A tryptophan on a β-strand of the target, a type 11 methyltransferase from Actinomycetes, stands out in a site rich in aromatic side chains. The starting design against this site is a 71-residue minibinder.

Target sequence: MKAAEVLRPGGRLAAFWHVFEPPPIVAENLAAVYRRLIPGFPPRESGPRKPALDGYRPLLARAAGGIREAGAFGESEEWRFGWQRFYTRDEWLDQMPTSGILTRLPPDALSEVLAEAGAAIDGIGGGFTMAYVTVVVTAARL

Starting binder: RRYDAELLGMYRLRNGYAWAFHVRDKETGEERYIFLYTSDEAYRSGNQVAELIEVEVPENLTEDELDEAVQ

Backbone model:
């Protein structure tokens, strides 16, 4: 593992992810825009929404396994930190182009996605609060 | 459930992002401040691996101090 090669003795390695769970109305409205405008965006799933964290379980297990296999660390731990952030329409749109699926779009297509996402956010009140859980797989360097 | 934590702030640094947490170890009662940092490249790829940086009292830790710490 490359991180073990650069950490100071006594440092603590962390692999982490910010898992977000938008309010259902926000999630549905933004997903509808993406399904119309982004080729290959997954279709709408039927049934109850699964917690976003469930999709991270294989990644968490791989991180813990990689730490164990590296042999330079104590026991790995999993930390979870809940937090929230309010986004205005413009704040959310400003960060959207850094999303992996949107980084592949030509400028004209990206502009259309941003315009339609902005309109969707306007329709639900001009802003929203995103719930986050930061999940950390961490271990102390021995 | 060993740790309670609170996000104190998010920072856009010169070449990456950092998140600051106040963490309480519920078994020992120790409190500390930690920073999770990732470079722009790691952030875009989803391969966020960083050194966890502990500090004693980061109430006034500046973006320049954070940037230097992640060198």
């Amino acid at each position: 593992m490359k991180a073990a090669e650069v950490l100071r003795p006594g440092g603590r390695l962390a692999a982490f992810w910010h898992v977000f769970e938008p309010p259902p109305i926000v999630a549905e409205n933004l997903a509808a825009v993406y399904r119309r405008l982004i080729p290959g965006f997954p279709p709408r799933e039927s049934g109850p929404r699964k917690p976003a964290l469930d999709g991270y379980r294989p990644l968490l297990a791989r991180a813990a396994g990689g730490i164990r296999e590296a042999g330079a660390f104590g026991e790995s731990e999993e930390w979870r930190f809940g937090w929230q952030r309010f986004y205005t329409r413009d704040e959310w749109l400003d960060q959207m182009p850094t999303s992996g699926i949107l980084t592949r779009l030509p400028p004209d297509a990206l502009s259309e996605v941003l315009a339609e996402a902005g309109a969707a956010i306007d329709g639900i009140g001009g802003g929203f609060t995103m719930a986050y859980v930061t999940v950390v797989v961490t271990a102390a360097r021995l | 459930r060993r740790y309670d934590a609170e996000l104190l702030g998010m920072y856009r640094l010169r070449n990456g992002y950092a998140w600051a947490f106040h963490v309480r170890d519920k078994e020992t009662g120790e409190e500390r401040y930690i920073f999770l940092y990732t470079s722009d490249e790691a952030y875009r790829s989803g391969n966020q691996v960083a050194e966890l940086i502990e500090v004693e009292v980061p109430e006034n830790l500046t973006e320049d101090e954070l940037d230097e710490a992640v060198q």

That tryptophan, W79, meets binder Y3, I34 and L52. Nearby, target F81 lies against binder A5, F21, V23 and I34, while binder Q48, A50 and L52 make backbone hydrogen bonds to target F16, A14 and R12. All structures and binding changes here are computed, not measured. Each variant is made from the template, the best design up to that point.

What comes of N47L/D67E, which replaces a loop residue and a helix residue, neither in steady contact with the target? The pair is predicted to strengthen binding and becomes the template. The new residues make no steady contact either, but binder R1 gains backbone hydrogen bonds to target E78 and R80 and rests on W79, while some packing on target F16 and R85 is lost. Better strand pairing may explain the gain, though how either replacement would cause it is unclear.

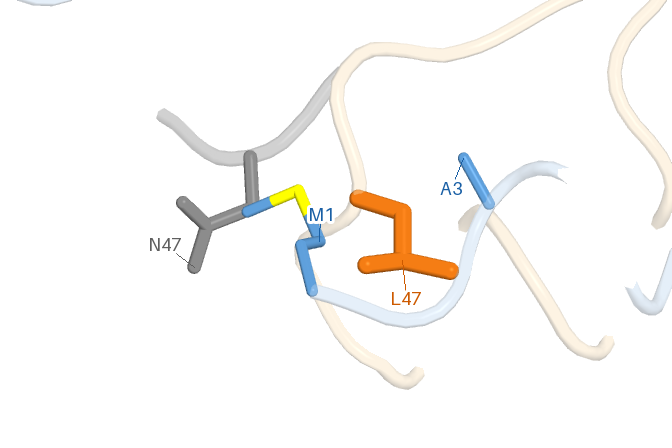
N47L is shown with target M1 and A3, with the old side chain in gray, the new one in orange and target residues in blue. Each close-up shows one of several predicted models, with close polar atoms joined by dashes; some don't hold up in repeat predictions, and the text doesn't count them.

How does I53L/E68M fare, given that I53 only grazes target R8 and E68 has no regular partner? It is predicted to weaken binding greatly. The variant cannot be placed reliably on the target, and the sparse original contacts do not explain so large a loss.

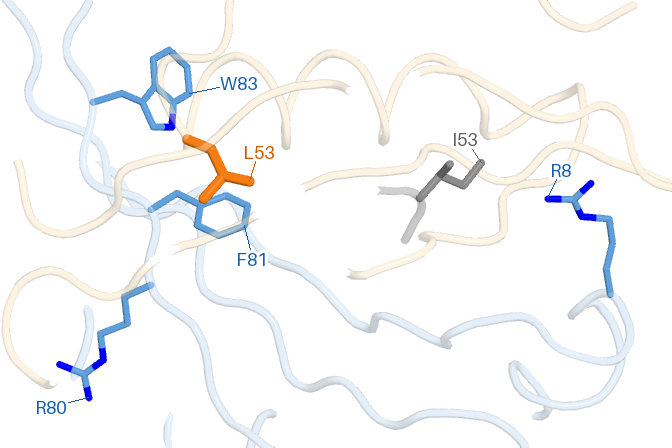
I53L is laid onto the earlier design's pose, with target R8, R80, F81 and W83.

Binder F21 nestles against target F81, W83 and T134, while E51 touches target L7 and forms a salt bridge with R8. What does F21L/E51S do? These replacements are predicted to weaken binding, and they leave the pose uncertain. Leucine may fill the aromatic patch less well than phenylalanine, but its effect cannot be separated from that of shortening E51.

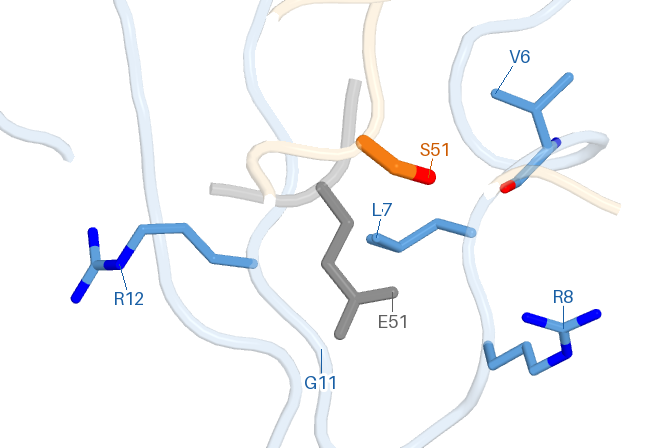
E51S appears with target V6, L7, R8, G11 and R12.

What about D4F, at an aspartate that just brushes target G82? This replacement is predicted to weaken binding. The ring finds no steady partner, and neighboring binder Y3 loses its backbone hydrogen bond to G82, which suggests disturbed strand pairing.

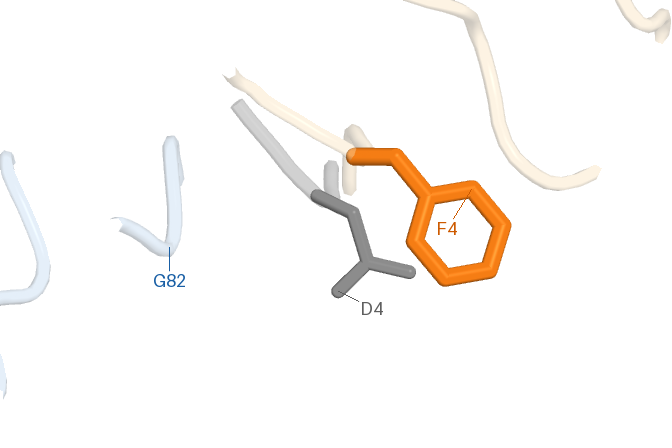
D4F is shown with target G82.

The binder's terminal Q71 lightly touches target R8, so how does Q71Y affect the complex? Tyrosine here is predicted to weaken binding. It makes no lasting contact, and binder Q48 comes away from target W17. The contacts offer no clear link between these changes.

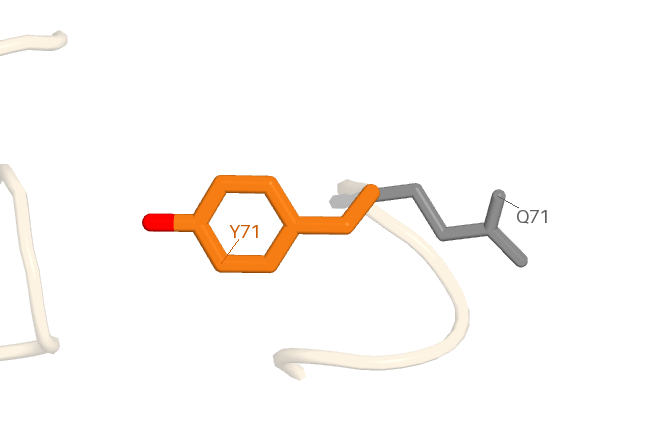
Q71Y is shown with the old binder laid onto the new pose and no target residue close enough to draw.

Binder Q48 pairs its backbone with target F16 and leans on W17. What follows from Q48S? The change is predicted to weaken binding. No dependable pose emerges, so an altered loop conformation is only one possible cause.

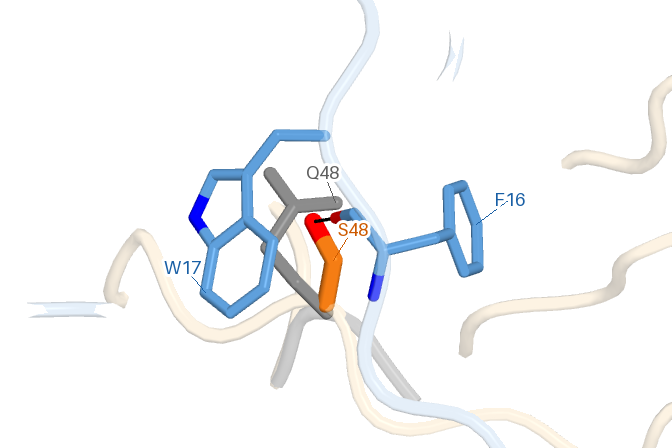
Q48S is shown beside target F16 and W17.

And Q48V, which puts a nonpolar side chain at that same contact with target F16 and W17? Valine is also predicted to weaken binding, again without a settled pose. Its branch close to the backbone may suit this loop poorly.

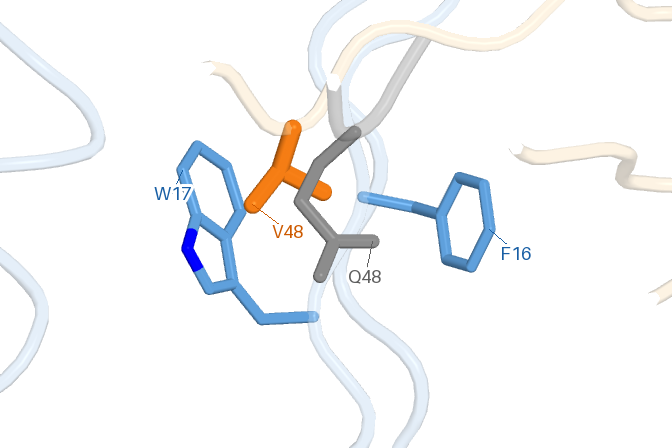
Q48V is shown beside target F16 and W17.

Binder V49 rests on target L13, and A50 hydrogen-bonds to the backbone of A14 while touching F16. What happens with V49Y/A50W? Together they are predicted to weaken binding. Y49 now reaches target M1, A3 and A15, and W50 adds A15 to the old contacts, but binder R1 loses its hold on target E78, W79 and R80. Bulk on one side of the interface may cost strand pairing on the other.

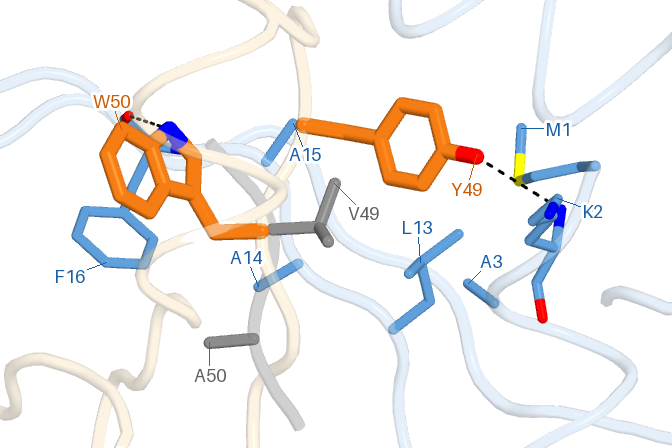
V49Y/A50W appears with target M1, A3, L13, A14, A15 and F16.

Binder Y3 lies on target W79 and F81 and pairs with the backbone of R80 and G82, while Q48 contacts F16 and W17. What is the effect of Y3F/Q48G? Predicted binding is about unchanged, and the template stays. F3 keeps the ring packing and G48 the backbone bond, so the glutamine side chain seems dispensable in this setting. Binder positions 1 and 3 lose their backbone bonds, perhaps offset by binder M10 settling on target W83 and R85, and binder T38 on F16.

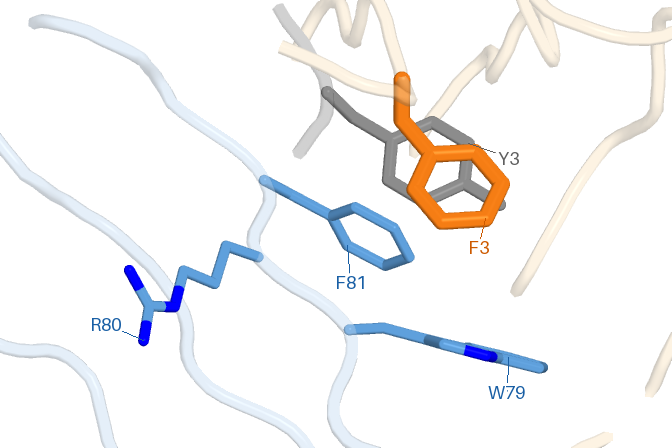
Y3F is shown with target W79, R80 and F81.

Where does Y33L/E51Y lead, when Y33 has no steady contact and E51 engages target L7 and R8? The variant is predicted to weaken binding. Neither new residue holds on to the target, the pose shifts, and binder R1 loses its pairing and packing. The shift may be responsible, but either replacement could have caused it.

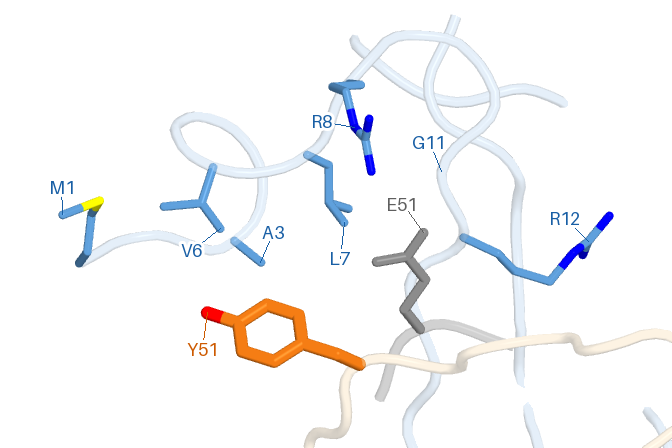
E51Y appears with target residues including V6, L7, R8 and R12.

How about E51W/Q71D, which changes the same glutamate along with the glutamine that skims target R8? This combination is predicted to weaken binding. W51 lies against target V6 and L7 without the salt bridge, and D71 has no steady partner. Binder Y3 and A5 also lose their backbone bonds to target G82, which may outweigh the new packing.

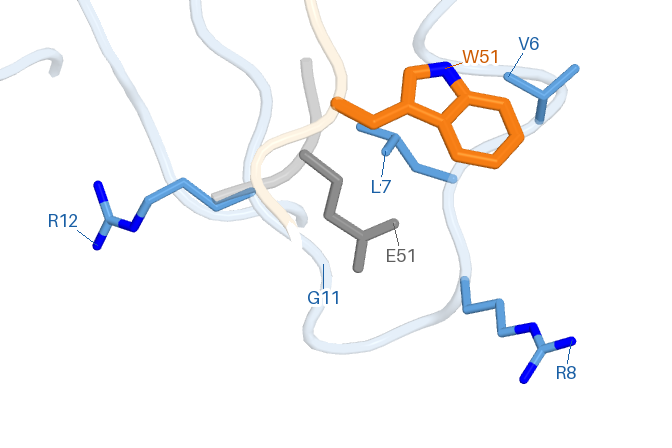
E51W is shown with target V6, L7, R8, G11 and R12.

Binder A5 sits against target F81 and pairs with the backbone of G82. What if it changes together with Q48, the neighbor of target F16 and W17, in A5W/Q48V? The pair is predicted to weaken binding sharply, leaving no trustworthy pose. Since Q48V alone costs less, the tryptophan probably adds to the harm, perhaps by crowding a space suited to alanine.

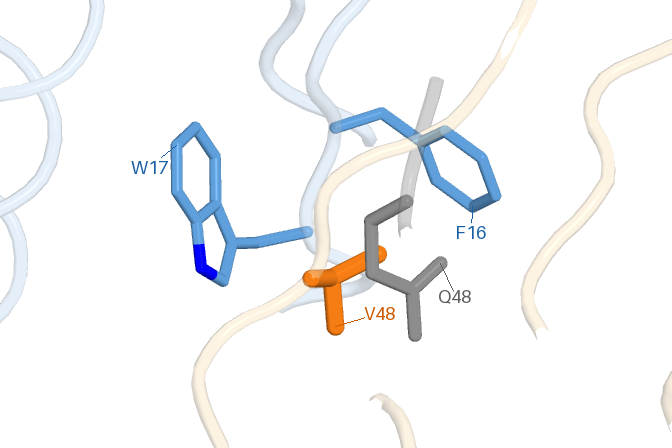
Q48V, from A5W/Q48V, is shown with target F16 and W17.

What does E6N/R32A bring, with E6 lacking a steady contact and R32 only glancing off target W79? Removing these charges is predicted to weaken binding. The variant's placement is uncertain, and the old contacts give little explanation.

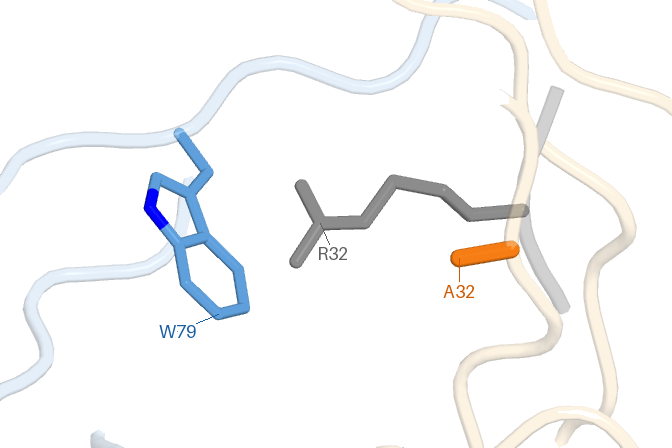
R32A is shown with target W79.

In the template, M10 makes no consistent contact with the target. How does M10L fare? It is predicted to strengthen binding greatly, and the variant becomes the template. L10 has no steady contact either. Elsewhere, binder Q48 gains a hydrogen bond to the backbone of target F16 and binder E54 meets W79, while binder V23 and A69 lose their contacts with target F81 and R8, respectively. The benefit looks indirect, possibly arising from how the binder's own sheet packs.

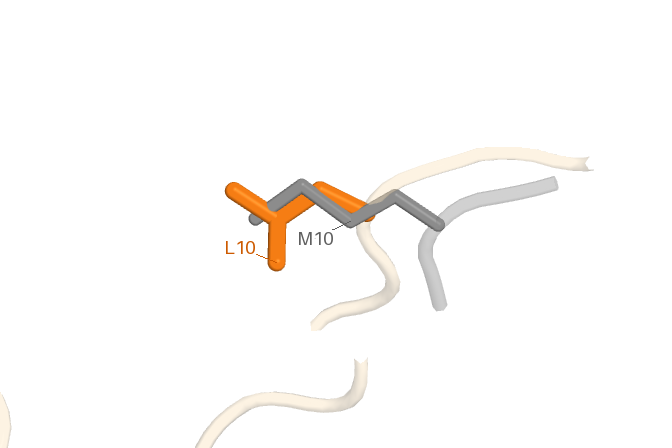
M10L is shown with no target residue close enough to draw.

Binder T38 now scarcely reaches target F16, and E51 rests on target L7 without its earlier salt bridge. What results from T38V/E51Q? The pair is predicted to strengthen binding and is carried forward. V38 packs against target F16, Q51 grazes R12, and binder V49 regains target L13. Swapping threonine's hydroxyl for a methyl plausibly suits the phenyl ring, although neither replacement is tested alone.

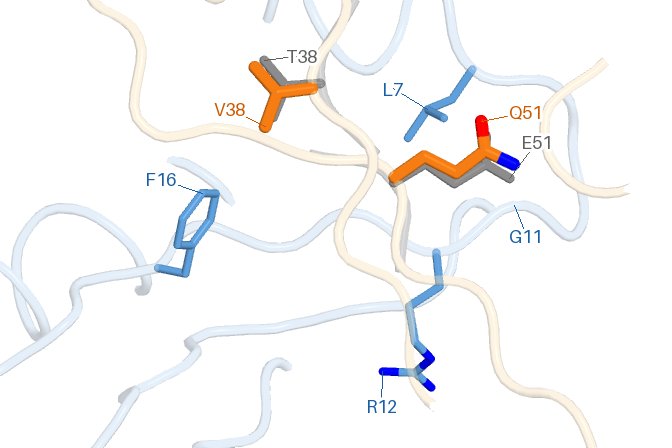
T38V/E51Q appears with target L7, G11, R12 and F16.

Does R32K matter, at an arginine that now has no steady partner? It is predicted to leave binding much the same and is not kept. Lysine preserves the charge and likewise makes no steady contact, which may explain the outcome, although binder Y3 loses its packing on target W79.

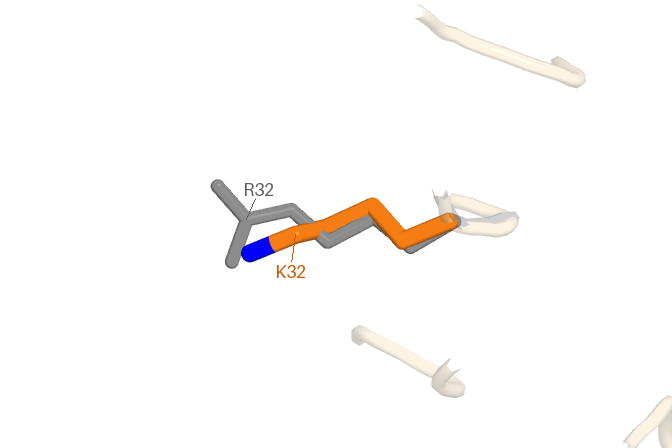
R32K is shown with no target residue near enough to include.

Binder R2 lies near the like charge of target R80, and Y3 covers W79 and F81 while pairing with R80 and G82. What does R2E/Y3F do? Predicted binding holds about level, so the template stays. E2 forms a salt bridge with target R80 and packs against it, and F3 keeps the tyrosine's contacts. The cost of stripping water from the charges may cancel their attraction.

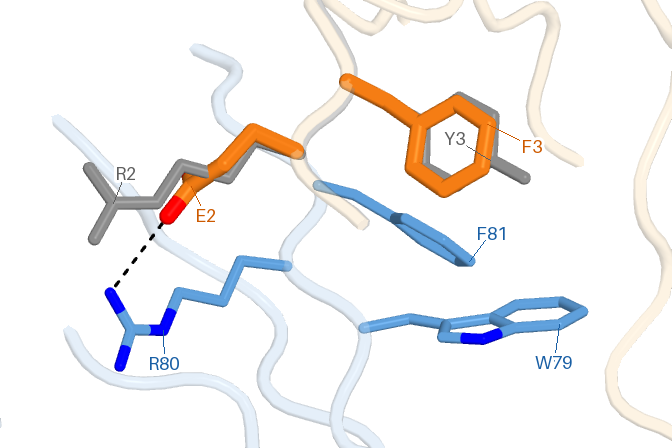
R2E/Y3F is shown with target W79, R80 and F81.

The best design overall carries M10L/T38V/N47L/E51Q/D67E. It is predicted to bind far more strongly than the start, with moderate confidence in its modelled interface.

Final binder: RRYDAELLGLYRLRNGYAWAFHVRDKETGEERYIFLYVSDEAYRSGLQVAQLIEVEVPENLTEDELEEAVQ

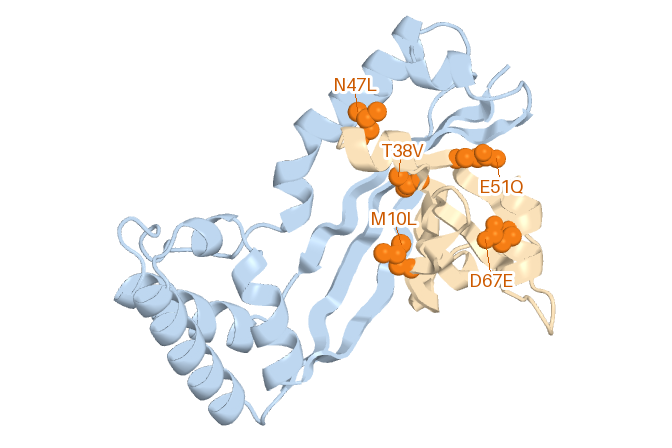
The whole final complex has the target in pale blue, the binder in pale orange and the side chains that differ from the start as orange spheres.

The predictions favor a binder that pairs its backbone with the target's strands: binder positions 1, 3 and 5 with target E78, R80 and G82, and positions 48, 50 and 52 with target F16, A14 and R12. They also favor nonpolar cover for the target's rings. In the binder, that means tyrosine or phenylalanine at 3 and isoleucine at 34 over target W79 and F81, phenylalanine at 21 against F81 and W83, and W19, L36 and V38 around target F16.

Small side chains appear preferable at binder positions 5, 49 and 50, with leucine at 10 and glutamine at 48 and 51, though much of this evidence comes from paired replacements. The predictions discourage serine or valine at 48 and large aromatic rings at 4, 5, 49 to 51 and 71, especially where added packing comes at the expense of backbone pairing.